Interviewer: The target is a MIP18 family-like domain-containing protein from Thermogemmatispora, with this sequence: MMTSTERLMQALAEVQDPELSISIVDMGLVQRLQEQEGQVTVELTLTSTGCPCADWIREDIEQRLLAEPGVREVKVVFSWERPWTPQRLTLRGRHALRQLGYALES

The starting binder is a nanobody, numbered sequentially along its chain: QVQLAESGGGLVQPGGSLRLSCSASGGSGPINYMGWYRQAPGKQRELVASIITGSRVRTNYADSVKGRFTISRDNVEKRVYLEMNNLKPEDTAVYYCNAHSLINNYWGQGTQVTVSS

Predicted starting complex, target first:
Amino acid sequence: MMTSTERLMQALAEVQDPELSISIVDMGLVQRLQEQEGQVTVELTLTSTGCPCADWIREDIEQRLLAEPGVREVKVVFSWERPWTPQRLTLRGRHALRQLGYALES
Amino acid sequence: QVQLAESGGGLVQPGGSLRLSCSASGGSGPINYMGWYRQAPGKQRELVASIITGSRVRTNYADSVKGRFTISRDNVEKRVYLEMNNLKPEDTAVYYCNAHSLINNYWGQGTQVTVSS
């Protein structure tokens, strides 16, 4: 039986980066997921500080998590302390980006 | 590297219309986000309209242009248009094409739109 946090992480994995159509989990954007009494906090680091899709990603996360049983409120926080790098990609995310034609390593 | 080229700016009377075009070239991978920003003298650059064509087409407009401006993208990809109708003097600005791809944010050199009698 999956814990509440494990279930919510699986739900987050269904949310796609709207630009790339790759899971935000596979893109390495999710830094923290916390749940307490129906309040869910998701901390994200986007691929760049100038990413214009932040509002759409927040909305998609909110919509997806609010559909989960027991979730009453969702807070999405963006962090810039540690910039995103390709090392944050999962193996699946890296393969998906390469299939789209991105050069991630020499 | 991605290069952006804008066209279609000019001088127009209030109430008139203009169509801006921007083409993107170069770079690797798809460019699914494109948009238009503008900057008037003495003001900060602001979003006018944006479009993303990933799994779904999504658009966003500044409140000041809703109902008057339409952003679109042709089926050949990497070219975006801004149809500007019912232009007002306050729309006077340099309009910049914008594209985003993974970690890179690209800007054109800008095209001047002047709305004046």

Where do they meet?

Designer: Mostly on the target's loops around E19, T47 to C53, W84 and Y102, along with helical residues such as W56, D60 and L97. All three of the nanobody's CDR loops take part. None of these binders has been made or assayed, so both the structures and the outcomes are computed.

Interviewer: What happens with G29N and L102D?

Designer: Binder G29, in CDR1, grazes target L100, G101 and Y102. Binder L102, in CDR3, packs against target L97 and Y102, and its backbone hydrogen-bonds to T47. The design is predicted to bind much more weakly than the start, our baseline, and has no reliable pose. Burying aspartate among hydrophobic residues is probably costly, though either substitution could contribute.

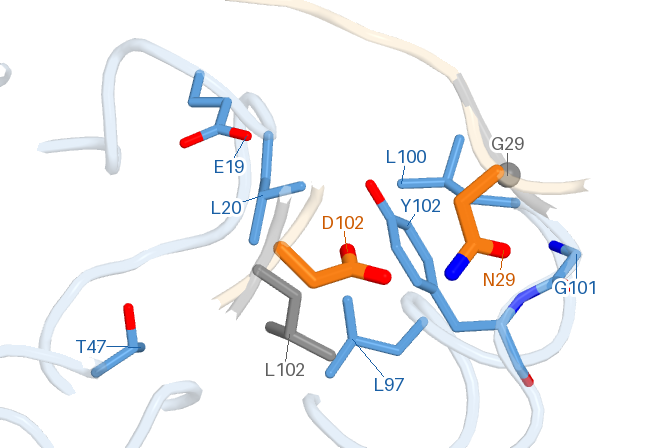
L102D and G29N overlaid on the earlier pose near target T47, L97 and Y102, with old side chains gray, new ones orange and target residues blue. Here and below, any dashes link polar atoms that lie close in one sampled model; the text counts only contacts that most of the models share.

Interviewer: And P30F with I103L?

Designer: Binder P30 rests on target L100 and Y102, with a backbone hydrogen bond to the latter, while binder I103 lies against target T47 and W84. The pair is computed to be strongly unfavorable, and its placement is uncertain. Losing proline's rigidity or isoleucine's branching might unsettle these loops.

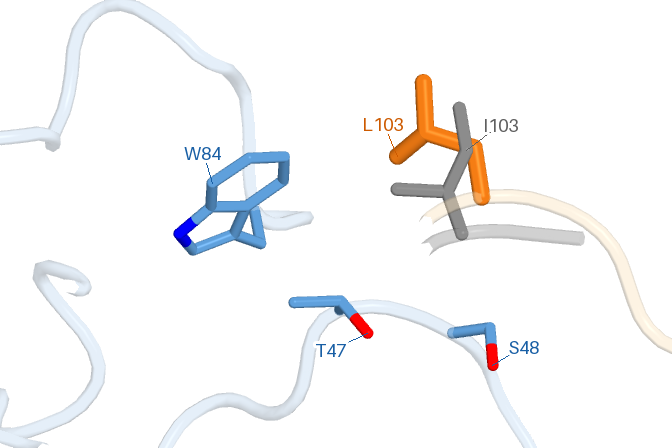
Binder I103L beside target T47, S48 and W84.

Interviewer: How about I52V and S101N?

Designer: In CDR2, I52 packs against target P18, E19 and W56. In CDR3, S101 hydrogen-bonds to target Y102. Predicted binding is much weaker, with no dependable structure to explain it or separate the substitutions.

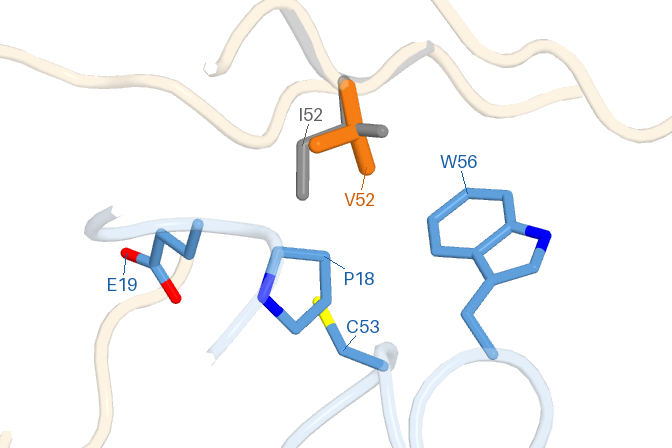
Binder I52V overlaid on the earlier pose, near target P18, E19 and W56.

Interviewer: What about R58Y with L102V?

Designer: Binder R58 leans on target W56 and forms a salt bridge with D60, and binder L102 reaches target L97 and Y102. This design is predicted to bind far more weakly. The pose is unresolved, but tyrosine cannot supply the salt bridge, and valine has less reach than leucine.

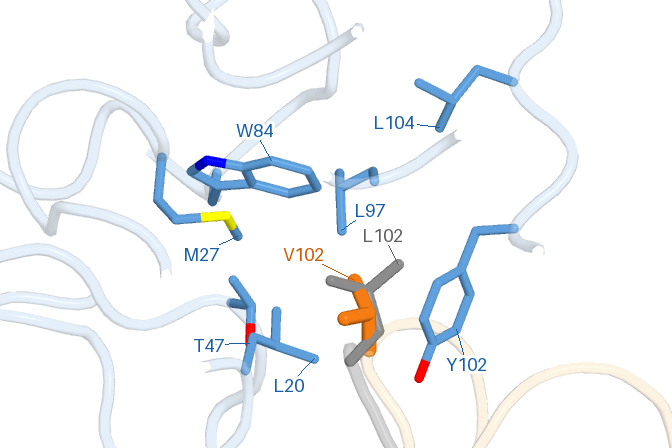
Binder L102V among target T47, W84, L97 and Y102.

Interviewer: Suppose the substitutions are R58M and H100M.

Designer: Besides R58's contacts with W56 and D60, that involves binder H100, which hydrogen-bonds to target E19 and S48 and packs against E19, C51 and P52. The change is computed to be very unfavorable. No convincing pose emerges, though methionine would be a poor stand-in for either polar interaction.

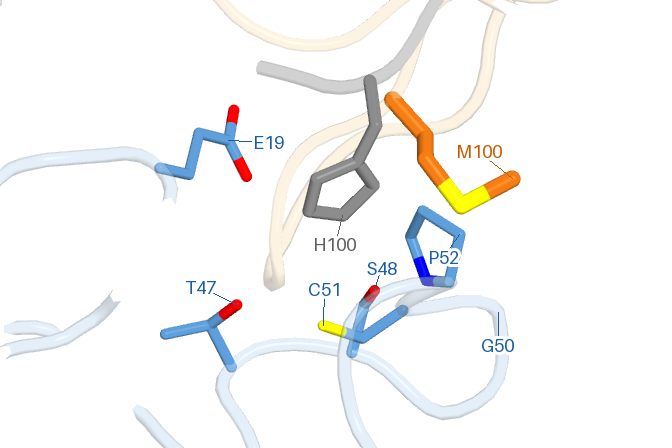
Binder H100M overlaid on the earlier pose, near target E19, S48, C51 and P52.

Interviewer: What do H100R and N105E do?

Designer: Binder H100 sits between target E19 and P52, and binder N105 hydrogen-bonds to the backbone of target G50. The design is predicted to bind more weakly, without a trustworthy pose. Arginine could pair with E19, but this spot may suit a compact polar ring better. Glutamate also lacks asparagine's hydrogen-bond donor.

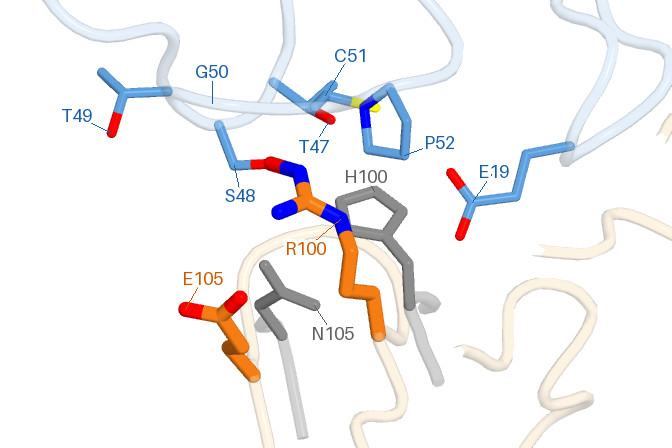
Binder H100R and N105E near target E19, S48, G50 and P52.

Interviewer: And if P30F is paired with I103P?

Designer: Again, binder P30 contacts target L100 and Y102, and I103 contacts target T47 and W84. This combination is computed to be unfavorable, and its geometry is unclear. Removing one proline and adding another could reshape both loops.

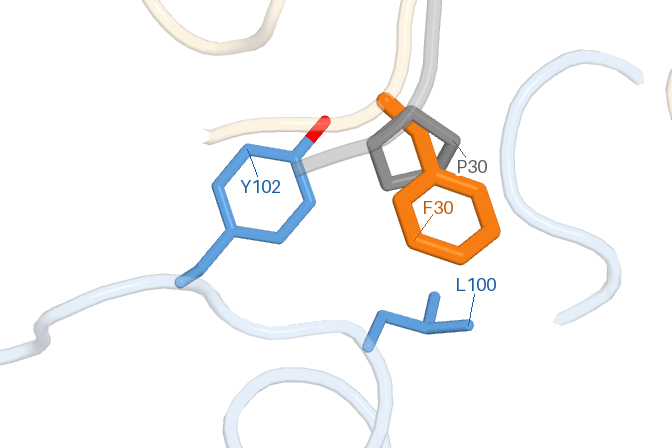
Binder P30F beside target L100 and Y102.

Interviewer: What does I52R do alone?

Designer: It replaces the isoleucine lying on target P18, E19 and W56. Binding is predicted to be much weaker, and here one substitution is responsible. There is no reliable pose, but I infer that a long, charged side chain fits this patch poorly, despite the acidic residues nearby.

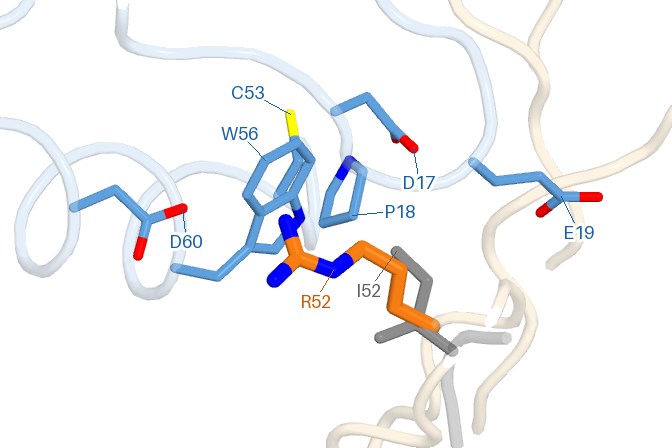
Binder I52R near target D17, P18, E19 and W56.

Interviewer: How does Y33W with I103L fare?

Designer: Binder Y33 packs against target P52 and W56, and I103 against target T47 and W84. The prediction is weaker binding, with no settled arrangement. Tryptophan may be too bulky, but I103L could equally be responsible.

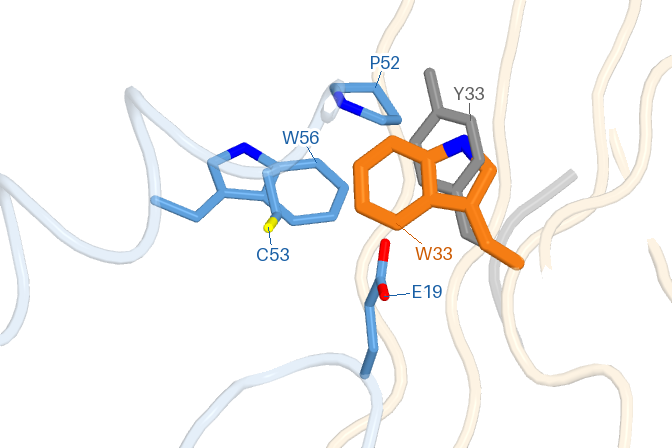
Binder Y33W near target E19, P52 and W56.

Interviewer: What about combining I52V with L102V?

Designer: Binder I52 covers target P18, E19 and W56, while binder L102 meets target L97 and Y102. Shortening both is computed to be highly unfavorable. The pose is too uncertain to interpret, although both designs containing L102V are predicted to bind much more weakly.

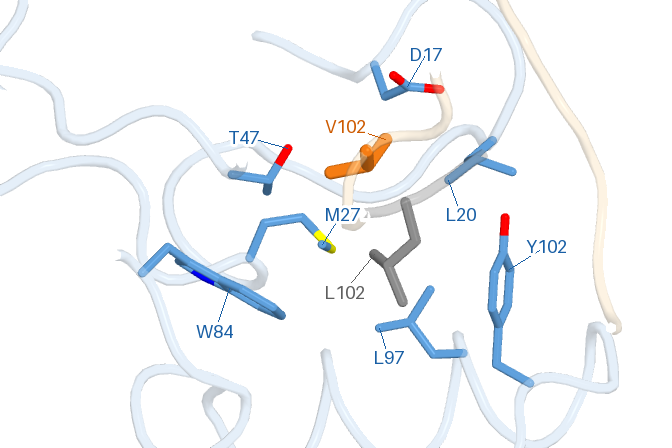
Binder L102V near target M27, W84, L97 and Y102.

Interviewer: And I52V with S101L?

Designer: I52 has that same patch, and binder S101 has its hydrogen bond to target Y102. This design is predicted to bind more tightly and becomes the baseline. V52 keeps the contacts with P18, E19 and W56, while L101 packs against target Y102. Leucine may suit that ring better than a small polar group does. Since I52V also appears in unfavorable designs, its partner seems to matter, though neither substitution is isolated.

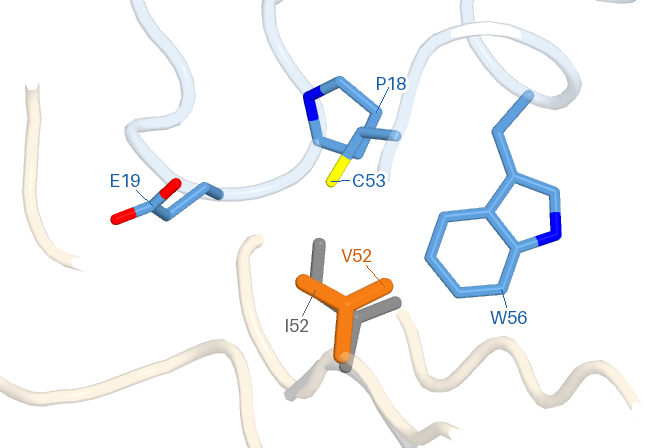
Binder I52V beside target P18, E19, C53 and W56.

Interviewer: From there, what does L102F do?

Designer: In this baseline, binder L102 packs against target L97, and its backbone hydrogen-bonds to E19 and T47. The substitution is computed to be favorable and is carried forward. F102 keeps those contacts and also reaches target M27, W84, Y102 and L104. The larger ring apparently fills a hydrophobic pocket that leucine only partly occupies, outweighing the loss of binder L101's contact with target Y102.

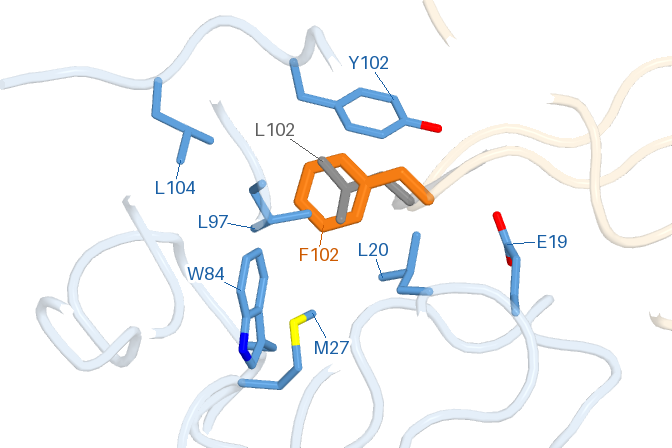
Binder L102F among target M27, W84, L97, Y102 and L104.

Interviewer: What happens with T59M and F102H?

Designer: Binder T59 only brushes target W56, whereas F102 occupies that pocket. The design is predicted to bind much more weakly. M59 remains marginal. H102 keeps the backbone bonds but trades the pocket contacts for target D17, E19, L20 and T47, hydrogen-bonding to D17 and T47. Binder Y33 and L101 gain packing, while N105 loses its bond to target G50. The new polar contacts probably cannot repay the lost hydrophobic burial.

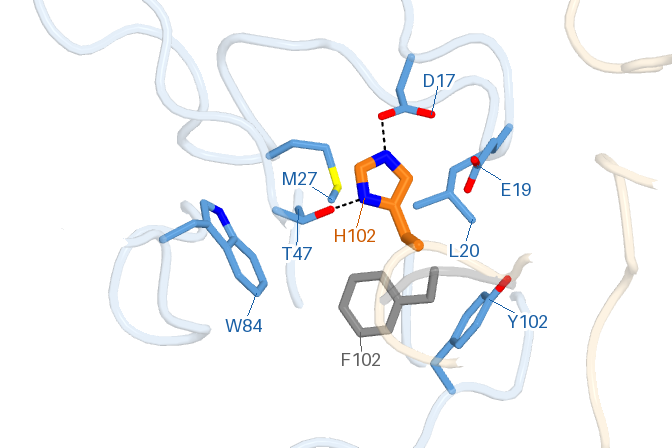
Binder F102H near target D17, E19, L20 and T47.

Interviewer: And T53S with F102L?

Designer: Binder T53 has no consistent target contact, and F102 is the pocket residue. The pair is computed to be unfavorable. S53 makes no steady contact either. L102 retains the backbone bonds but loses the pocket packing, although L101 regains target Y102. That fits the earlier preference for phenylalanine.

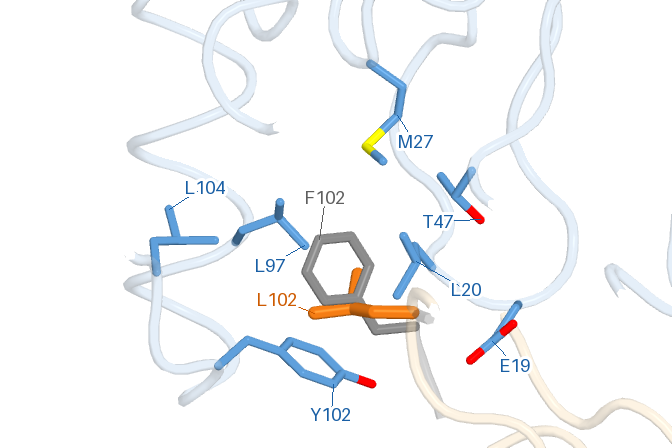
Binder F102L near target M27, L97, Y102 and L104.

Interviewer: How about N32H and Y33W?

Designer: Binder N32 packs against target E19 and hydrogen-bonds to its backbone, and Y33 rests on target P52 and W56. Much weaker binding is predicted, with no dependable pose. Enlarging adjacent residues may crowd CDR1, but Y33W again comes with a partner, so its share is unknown.

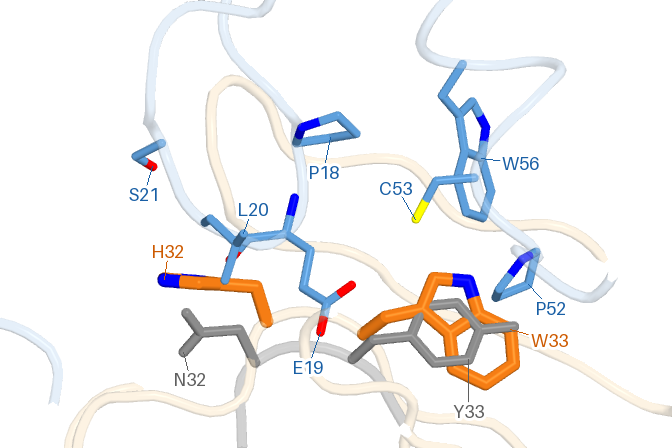
Binder Y33W and N32H near target E19, P52 and W56.

Interviewer: What do V52L and N105D do?

Designer: Binder V52 touches target P18, E19 and W56, and N105 bonds to the target's G50 backbone. The design is predicted to bind more weakly. L52 adds a contact with target C53, but D105 makes no lasting contact, plausibly because aspartate cannot donate to a backbone carbonyl. Hydrogen bonds also disappear from binder S55 to target S21, H100 to target E19, and F102 to target T47, suggesting a wider shift.

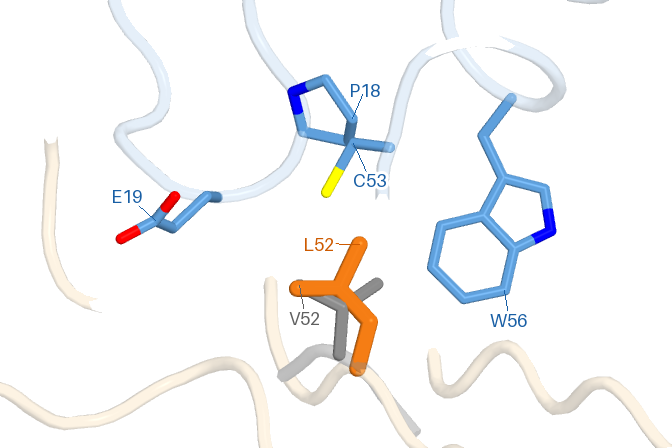
Binder V52L beside target P18, E19, C53 and W56.

Interviewer: And V52I with N105G?

Designer: The starting contacts are the same: V52 on the P18 patch, N105 on target G50. This too is computed to be unfavorable. I52 touches the same residues as valine, G105 has no steady contact, and binder S55 loses its bond to target S21. Losing asparagine's hydrogen bond is a plausible cause, although position 52 changes too.

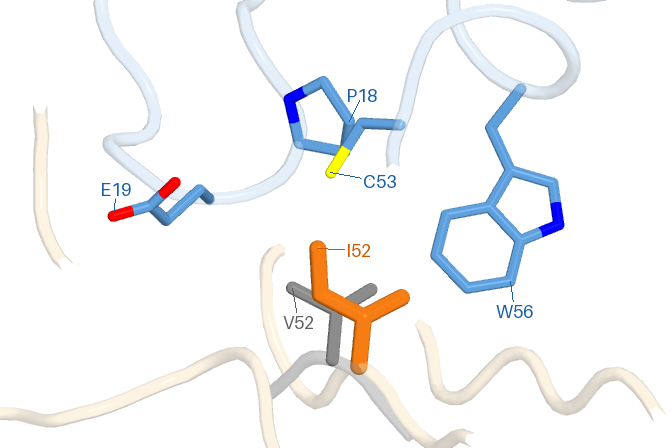
Binder V52I beside target P18, E19, C53 and W56.

Interviewer: What about G29S and S50E?

Designer: Binder G29 just skims target L100, and binder S50 hardly reaches target W56. The design is predicted to bind more tightly and becomes the baseline. S29 hydrogen-bonds to the backbone of target L100 and packs against Y102, E50 lies against target W56, and binder L101 recovers its contact with target Y102. Both substitutions seem to close gaps, so neither gets sole credit.

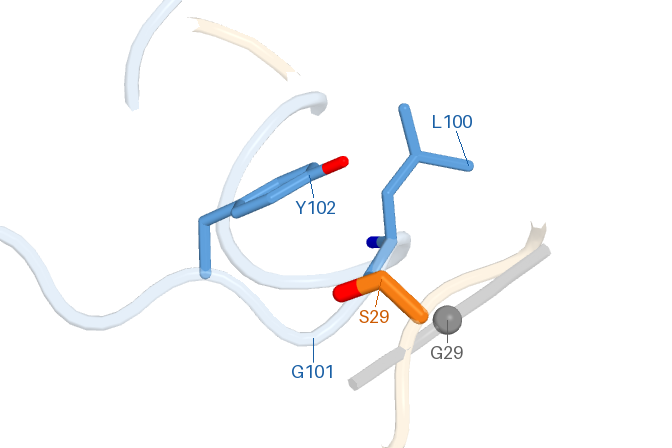
Binder G29S beside target L100, G101 and Y102.

Interviewer: Which design is best overall?

Designer: That one, carrying G29S, S50E, I52V, S101L and L102F. It is predicted to bind much more tightly than the start, with a confidently modelled interface. Its sequence is: QVQLAESGGGLVQPGGSLRLSCSASGGSSPINYMGWYRQAPGKQRELVAEIVTGSRVRTNYADSVKGRFTISRDNVEKRVYLEMNNLKPEDTAVYYCNAHLFINNYWGQGTQVTVSS

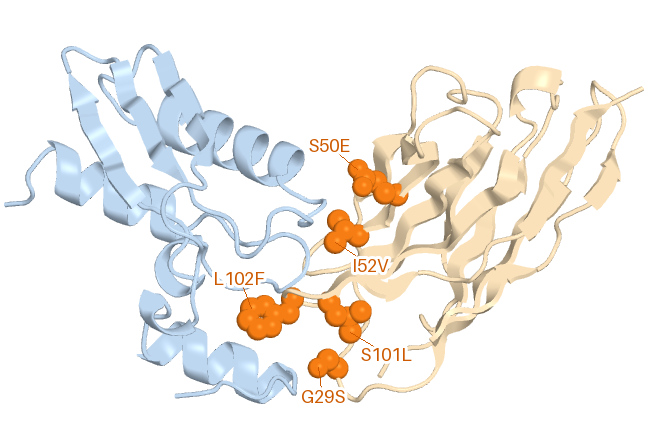
The final complex, with the target pale blue, the binder pale orange and side chains that differ from the start as orange spheres.

Interviewer: So what does this target want from a binder?

Designer: Most clearly, the predictions favor phenylalanine at binder position 102, filling the pocket of target M27, W84, L97, Y102 and L104 while its backbone bonds to E19 and T47. Binder L101 and S29 add packing on target Y102, and P30 rests on target L100. Around target W56, the predictions favor a compact hydrophobic residue at binder position 52, alongside Y33 and E50.

They also favor keeping the binder's polar anchors: N32 and H100 for target E19, S55 for target S21, N105 for target G50, and R56 and R58 for the acidic patch at target E59 and D60.

They disfavor arginine at binder position 52 and smaller or polar residues at 102. Designs that replace P30, I103 or the polar anchors examined, or that enlarge Y33, are also predicted to bind more weakly, though those cautions rest on paired substitutions.